# Nanobody substitutions against a bacterial metallopeptidase family protein

Target, a metallopeptidase family protein from bacteria: MAATDFDQLVKRALKRIPAEFREIMQRENIAVVVLDWPDPQLVEEVLGDKTDLLYGLFTGIPLPDRQTQDMELPNIIHLFRGPLEQDFPAPGELEREVAITLFHEIGHFMGMDEETLEKRGYG

Starting nanobody, numbered sequentially along the chain: EVQLVESGGGLVQPGRSLTLSCAASGFTSGIIQMGWYRQAPGKQRELVAAIVLTVIYYADSVKGRFTISRDNAKNSIYLQMNSLRPEDTALYYCAAGTYPTPYDEYWGQGTQVTVSS

The two are predicted to dock like this:
């Protein structure tokens, strides 16, 4: 898929996320950035196995960390196009998984753990 | 022991250039966030530029004048500061963050940049 086509798919996927979370993304200036592939060492640190496929990663200061003043650190949800397209080659399937990935990473910003994210159906 | 060591500060005239360097050592986890911050006397510390994975950010006041870069082989970042102005005078800090808490949790001791006639 061409890069501009993937960017349009991400925009559609964002519309699948509940409005309250999109509002949080706007209010907190959370950027969505597309990368091709994660560094294998990063995959090992996040998932425990460098051969796993990492679809997304939030970086920044999670909202519940109120003891630390923001120093205008960027809040970024990274999407990894390579892993996503490899596991979800069909365009409709890909759009759904991008939405799941985005919601999952918004959950990390909100301070949700993996168990809570799974209970909400975006695990 | 984790260390961030800044260098390259100094006294320069307005309109001139400086390059700051920051060498990182002792990290056992991958560094996912590195950046430059500055603090002028009587002001709050502010972000100047950061690299988060491959994404680069600049403060509005330095866009077009400053360039951040990273040399993974040397585990270092650099800040090329061109067209320096008196308002760029500050103590410049290198900071880094690792997974799972990608805050800027490790800080150097700072290097002084003074821009004056």
């Amino acid at each position: 898929m061409a890069a501009t086509d993937f960017d349009q798919l991400v925009k559609r996927a964002l519309k699948r996320i509940p409005a309250e979370f999109r509002e949080i993304m706007q209010r907190e200036n959370i950027a969505v950035v597309v990368l091709d592939w994660p560094d294998p060492q990063l995959v090992e640190e996040v998932l425990g196995d460098k051969t796993d496929l990492l679809y997304g990663l939030f970086t920044g200061i999670p909202l519940p960390d109120r003891q630390t003043q923001d120093m205008e650190l960027p809040n970024i949800i990274h999407l990894f196009r390579g892993p996503l397209e490899q596991d979800f080659p069909a365009p409709g399937e890909l759009e759904r998984e991008v939405a799941i990935t985005l919601f999952h990473e918004i959950g990390h910003f909100m301070g949700m753990d993996e168990e809570t994210l799974e209970k909400r159906g975006y695990g | 022991e984790v260390q961030l060591v800044e260098s390259g500060g100094g006294l320069v005239q307005p309109g001139r250039s400086l390059t700051l360097s920051c060498a990182a050592s002792g990290f056992t986890s991958g560094i996912i966030q590195m950046g430059w911050y500055r603090q002028a006397p009587g002001k709050q510390r502010e972000l100047v530029a950061a690299i988060v994975l491959t994404v680069i950010y600049y403060a509005d006041s330095v866009k077009g004048r400053f360039t951040i870069s990273r040399d993974n082989a040397k585990n270092s970042i650099y800040l090329q500061m061109n067209s320096l102005r008196p308002e760029d005078t500050a103590l410049y800090y290198c900071a880094a963050g690792t997974y799972p808490t990608p805050y800027d949790e490790y800080w150097g001791q700072g290097t002084q940049v003074t821009v004056s006639s």

All structures and outcomes here are computed predictions, and none comes from an experiment.

## Round 1: Y to F at position 103

The binder's Y103, in CDR3, lies against target G60, I61, P62 and D65. The F103 mutant should bind less avidly than the starting design, so tyrosine stays. The variant cannot be placed reliably on the target. Phenylalanine lacks only the hydroxyl, which suggests that this polar group helps seat the loop.

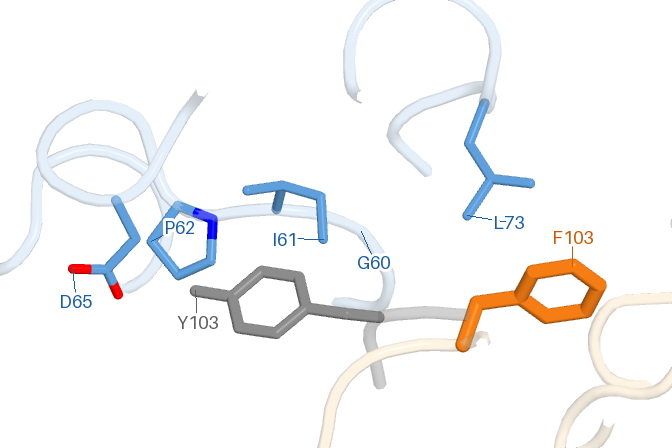
Y to F at position 103, with the old side chain in gray, the new one in orange and target G60, I61, P62, D65 and L73 in blue. In every panel, a dashed line is a polar contact in that particular model; only those that persist from model to model count as bonds in the text.

## Round 2: G to S at position 30

The binder's G30, in CDR1, hydrogen bonds through its backbone to E45 on a target helix. In the S30 variant, binding is predicted to be stronger than in the starting design, and serine is carried forward. It keeps the backbone bond and adds a side-chain hydrogen bond to E45, which probably outweighs a lost contact between binder Y99 and target L57.

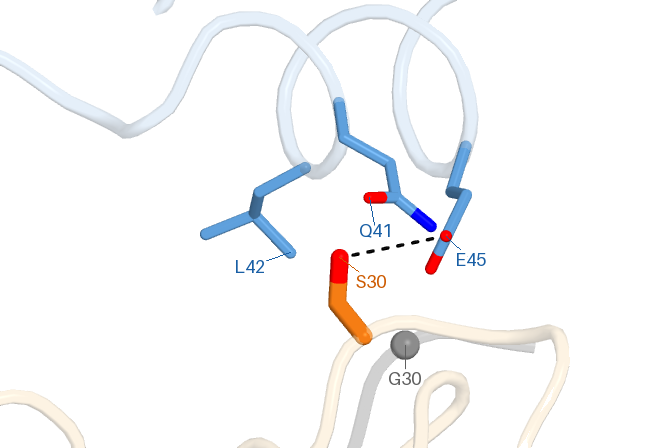
G to S at position 30, beside target Q41, L42 and E45.

## Round 3: V to S at position 52

The binder's V52, in CDR2, rests on target strand residues T59 and I76. The predicted affinity with serine trails that of the best design so far by a wide margin, and valine stays. No dependable binding arrangement emerges. A small polar side chain probably cannot cover this largely nonpolar patch.

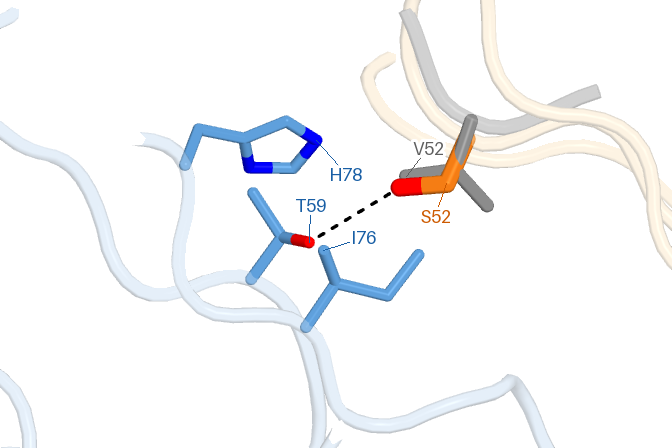
V to S at position 52, beside target T59, I76 and H78.

## Round 4: L to S at position 53

The binder's L53, also in CDR2, touches target L35, L42 and H78. Carrying serine, the binder is expected to roughly match the best design so far, which keeps leucine. S53 touches and hydrogen bonds to H78, and the binder shifts: its V55 leaves target V33 and I76, while its A50 and V52 reach target L73. The new contacts may offset the lost packing.

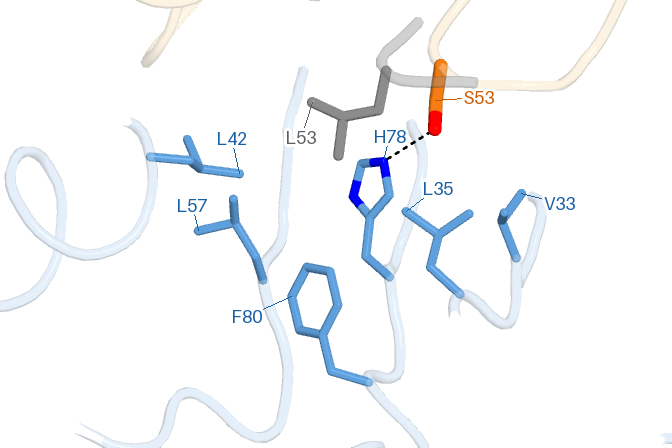
L to S at position 53, with target residues including L35, L42 and H78.

## Round 5: S to D at position 30

The binder's S30 hydrogen bonds to target E45 through both backbone and side chain. The D30 mutant should bind far less avidly than the best design so far and is dropped. Its placement is uncertain, but repulsion is a plausible cause, since aspartate would bring negative charge close to target E45 and D39.

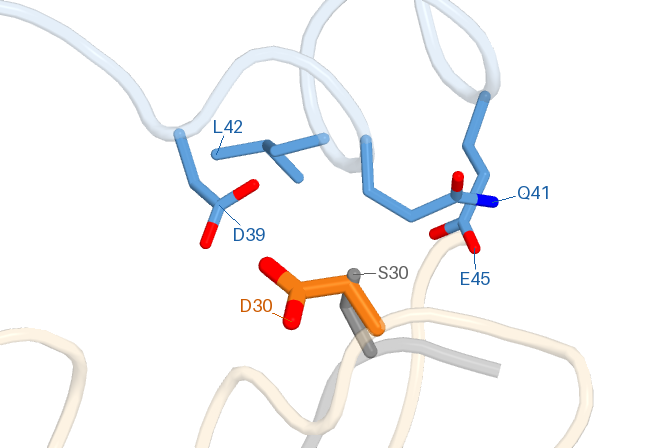
S to D at position 30, beside target D39, Q41, L42 and E45.

## Round 6: S to F at position 30

Phenylalanine replaces the same binder serine, removing the hydroxyl that bonds to target E45. In the F30 variant, modelled binding is stronger than in the best design so far, and the substitution is kept. The backbone bond to E45 survives, and the ring lies against target D39, Q41 and L42. Covering this surface appears to be worth more than serine's hydrogen bond.

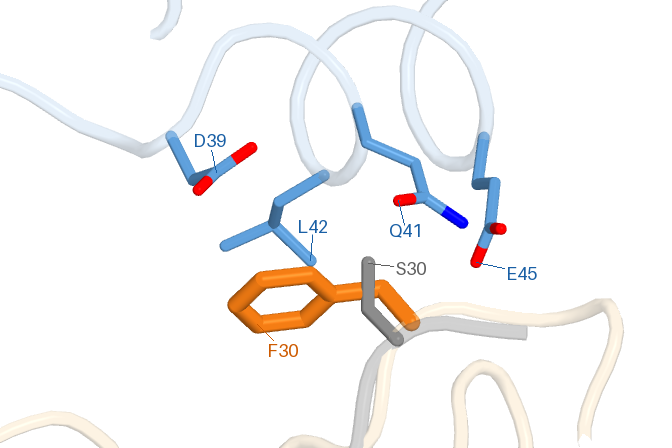
S to F at position 30, beside target D39, Q41, L42 and E45.

## Round 7: D to W at position 104

The binder's D104, in CDR3, only grazes target M71 and L73. The computed affinity with tryptophan about equals that of the best design so far, so aspartate stays. W104 settles against L73 and binder Y37 gains a hydrogen bond to target E72, but contacts with target L35, L42 and T59 are lost elsewhere. Gains and losses seem to cancel.

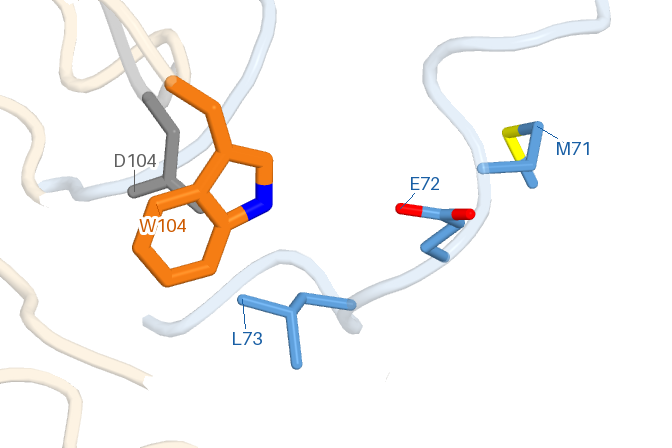
D to W at position 104, beside target M71, E72 and L73.

## Round 8: V to I at position 52 and T to E at position 54

In the binder's CDR2, V52 touches target T59 and I76, and T54 touches target L35. With both substitutions, the binder is predicted to outperform the best design so far, and both are carried forward. I52 keeps valine's contacts and also reaches target P74, while E54 still meets L35. The larger hydrophobic side chain may fill the space better, but neither substitution can be credited separately.

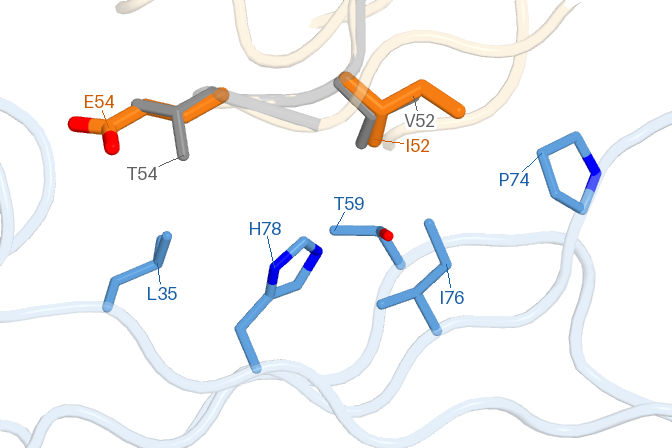
V to I at position 52 and T to E at position 54, beside target L35, T59, P74, I76 and H78.

## Round 9: S to H at position 29

The binder's S29, in CDR1, has only marginal contact with target Q41 and E45. The H29 mutant should bind much as the best design so far does and is not adopted. Histidine stays just as peripheral, which probably explains the lack of effect.

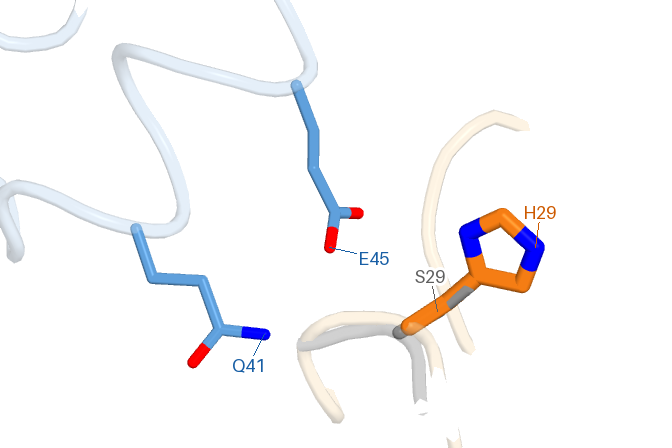
S to H at position 29, beside target Q41 and E45.

## Round 10: F to N at position 30 and Y to H at position 57

The binder's F30 covers target D39, Q41 and L42 and bonds to E45 through its backbone, while its Y57, in CDR2, touches target P74. In the double variant, predicted binding is weaker than in the best design so far, and neither substitution is kept. H57 still meets P74, but N30 only skims the target helix and loses the backbone bond. The contacts point to position 30, though histidine may share responsibility.

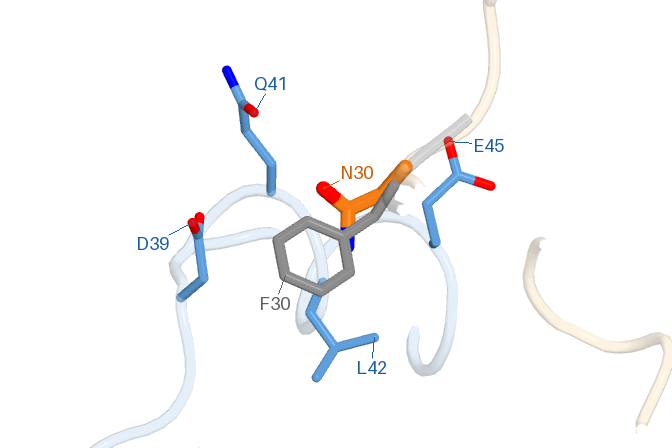
F to N at position 30, beside target D39, Q41, L42 and E45.

## Round 11: E to W at position 54

The binder's E54 sits against L35 on a target strand. The expected affinity with tryptophan trails that of the best design so far, so glutamate stays. W54 touches the same leucine, and the contacts do not explain the decline.

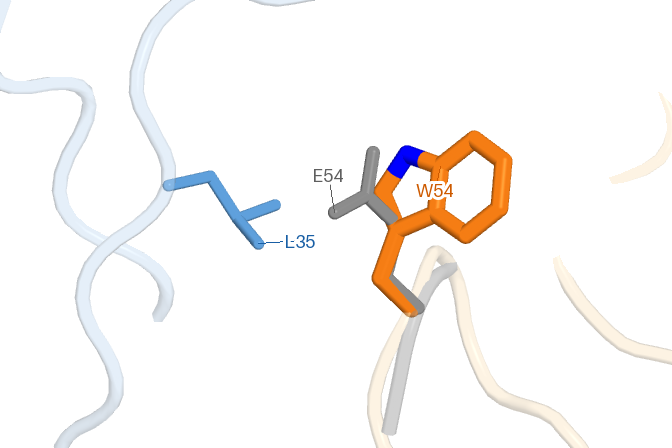
E to W at position 54, beside target L35.

## Round 12: Q to V at position 33

The binder's Q33, in CDR1, hardly reaches target L73. Carrying valine, the binder is predicted to outperform the best design so far, and the substitution is kept. Valine presses against L73, and the binder's framework Y37 gains contact with target M71 and E72, including a hydrogen bond to the E72 backbone. Some packing is lost, such as binder I52 against target I76. A compact nonpolar residue probably lets this target loop sit more snugly.

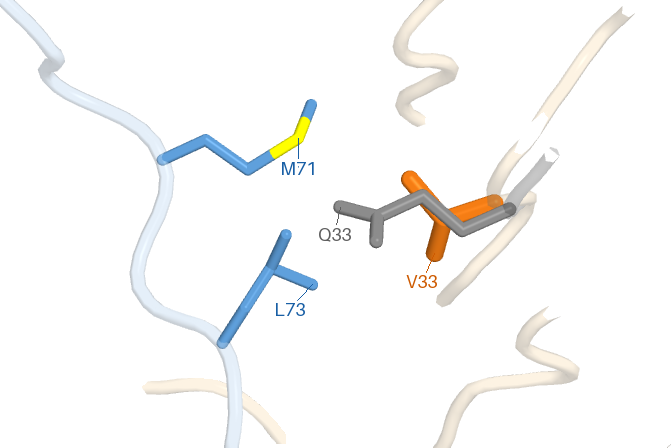
Q to V at position 33, beside target M71 and L73.

## Round 13: E to I at position 105

The binder's E105, in CDR3, lies along target Q69, D70 and M71, hydrogen bonding to Q69 and to the backbone of the other two. The I105 mutant should bind about as avidly as the best design so far and is not kept. Isoleucine touches only M71. Glutamate's charge sits close to that of D70, so relief from repulsion may compensate for the lost hydrogen bonds.

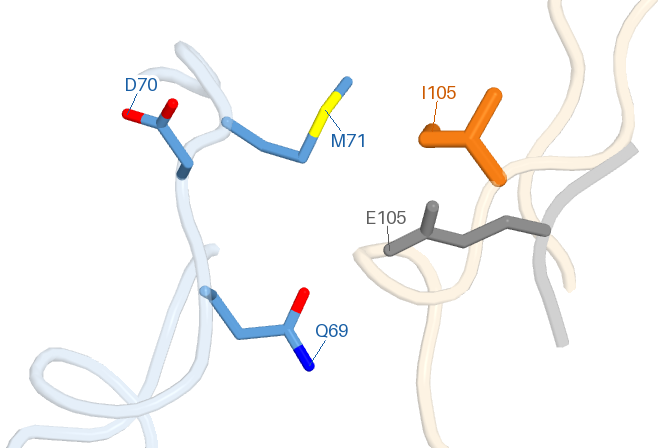
E to I at position 105, beside target Q69, D70 and M71.

## Round 14: E to V at position 105

The smaller valine now replaces binder E105 along target Q69, D70 and M71. In this variant, modelled binding is about as strong as in the best design so far, which is unchanged. Valine also retains only the M71 contact, suggesting the same trade as with isoleucine.

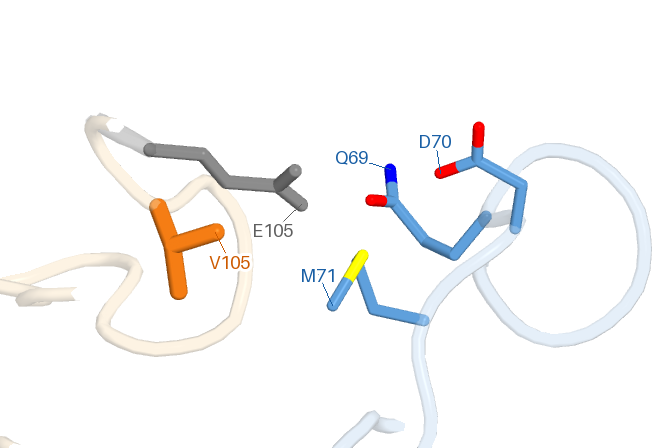
E to V at position 105, beside target Q69, D70 and M71.

## Round 15: E to L at position 105

Leucine, which branches farther from the backbone, replaces binder E105 against the same target loop. Its predicted affinity roughly equals that of the best design so far, and glutamate stays. L105 reaches target L73 as well as M71, while binder Y37 moves its hydrogen bond from the backbone of target E72 to that of M71. Polar and nonpolar contacts seem about equally useful here.

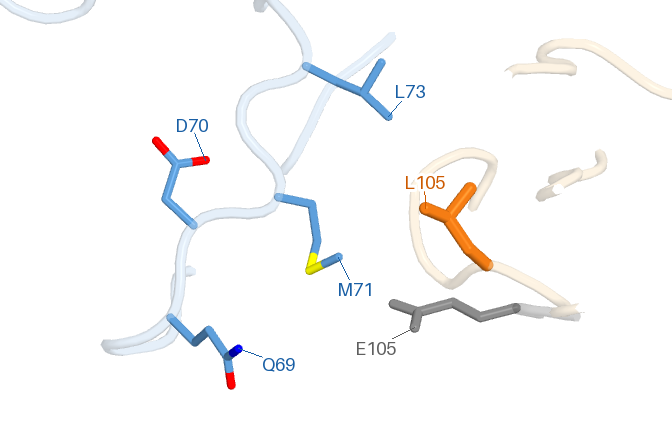
E to L at position 105, beside target Q69, D70, M71 and L73.

## Round 16: G to D at position 97

The binder's G97, in CDR3, just brushes target M71. With aspartate, the binder is expected to roughly match the best design so far, so glycine remains. D97 makes fuller contact with M71, but binder L53 leaves target L42 and binder T101 leaves target P62. Contacts appear to be redistributed with no net benefit.

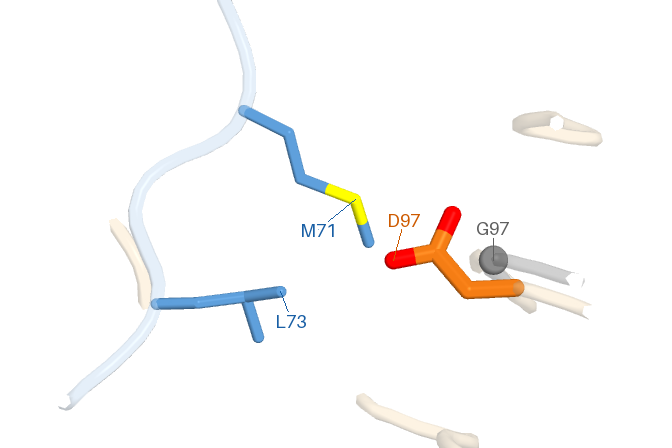
G to D at position 97, beside target M71 and L73.

## Round 17: Y to R at position 99

The binder's Y99, in CDR3, leans on target helix residues E45 and V46. The R99 mutant should bind much like the best design so far and is not adopted. Despite the acidic E45 nearby, arginine finds no lasting partner. Binder P100 takes up the V46 contact, which may cushion the loss of the ring.

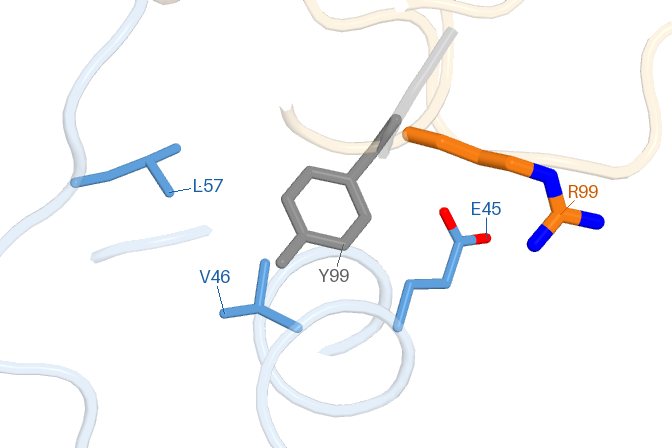
Y to R at position 99, beside target E45, V46 and L57.

## Round 18: L to N at position 53

The binder's L53 now touches target L35, L42, T59 and H78. In the N53 variant, computed binding is about as strong as in the best design so far, and leucine stays. Asparagine keeps only H78 and hydrogen bonds to it, as serine does. A polar link to this histidine can apparently stand in for broader hydrophobic contact.

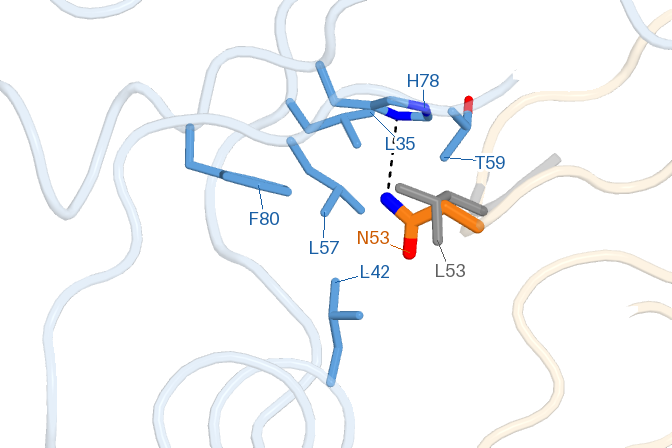
L to N at position 53, with target residues including L35, L42, T59 and H78.

## Round 19: Y to K at position 99

Lysine replaces the binder's Y99, removing the ring that rests on target E45 and V46. The predicted affinity about equals that of the best design so far, so tyrosine stays. Like arginine, lysine makes no persistent contact, while binder P100 reaches target L57. Neighbouring residues again seem able to compensate.

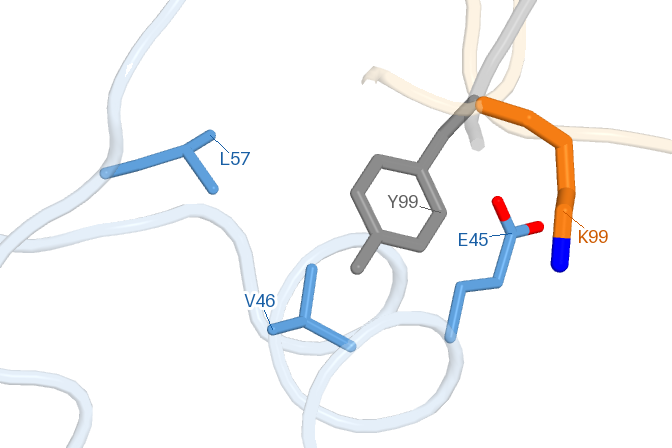
Y to K at position 99, beside target E45, V46 and L57.

## The final design

The best design overall comes from round 12 and is predicted to bind far more strongly than the start, with a confidently modelled interface. It carries G to F at position 30, Q to V at position 33, V to I at position 52 and T to E at position 54.

Final sequence: EVQLVESGGGLVQPGRSLTLSCAASGFTSFIIVMGWYRQAPGKQRELVAAIILEVIYYADSVKGRFTISRDNAKNSIYLQMNSLRPEDTALYYCAAGTYPTPYDEYWGQGTQVTVSS

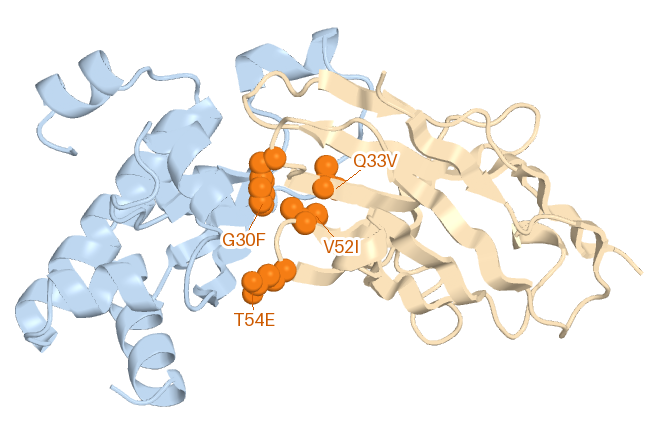
The final complex, with the target in pale blue, the binder in pale orange and the side chains that differ from the start as orange spheres.

## What this target wants from a binder

The predictions favor nonpolar side chains at three binder sites. Position 30 does best with an aromatic ring over target D39, Q41 and L42, its backbone bonded to E45. Position 33 suits a compact hydrophobic residue against target L73. Position 52 calls for a branched aliphatic residue by target T59 and P74, with isoleucine favored in combination with binder E54. The predictions also favor tyrosine at position 103, which in the final model hydrogen bonds to the backbone of target G60. Framework residues Y37, L47 and W107 line the target loop from D70 to E72, though none is varied here.

Binder positions 29, 53, 97, 99, 104 and 105 accept the substitutions tried with little predicted change, even where the original residue makes extensive contact. The predictions most strongly disfavor aspartate at position 30, near the target's acidic residues, and serine at position 52. They also argue against tryptophan at 54, removing the hydroxyl at 103, and pairing asparagine at 30 with histidine at 57.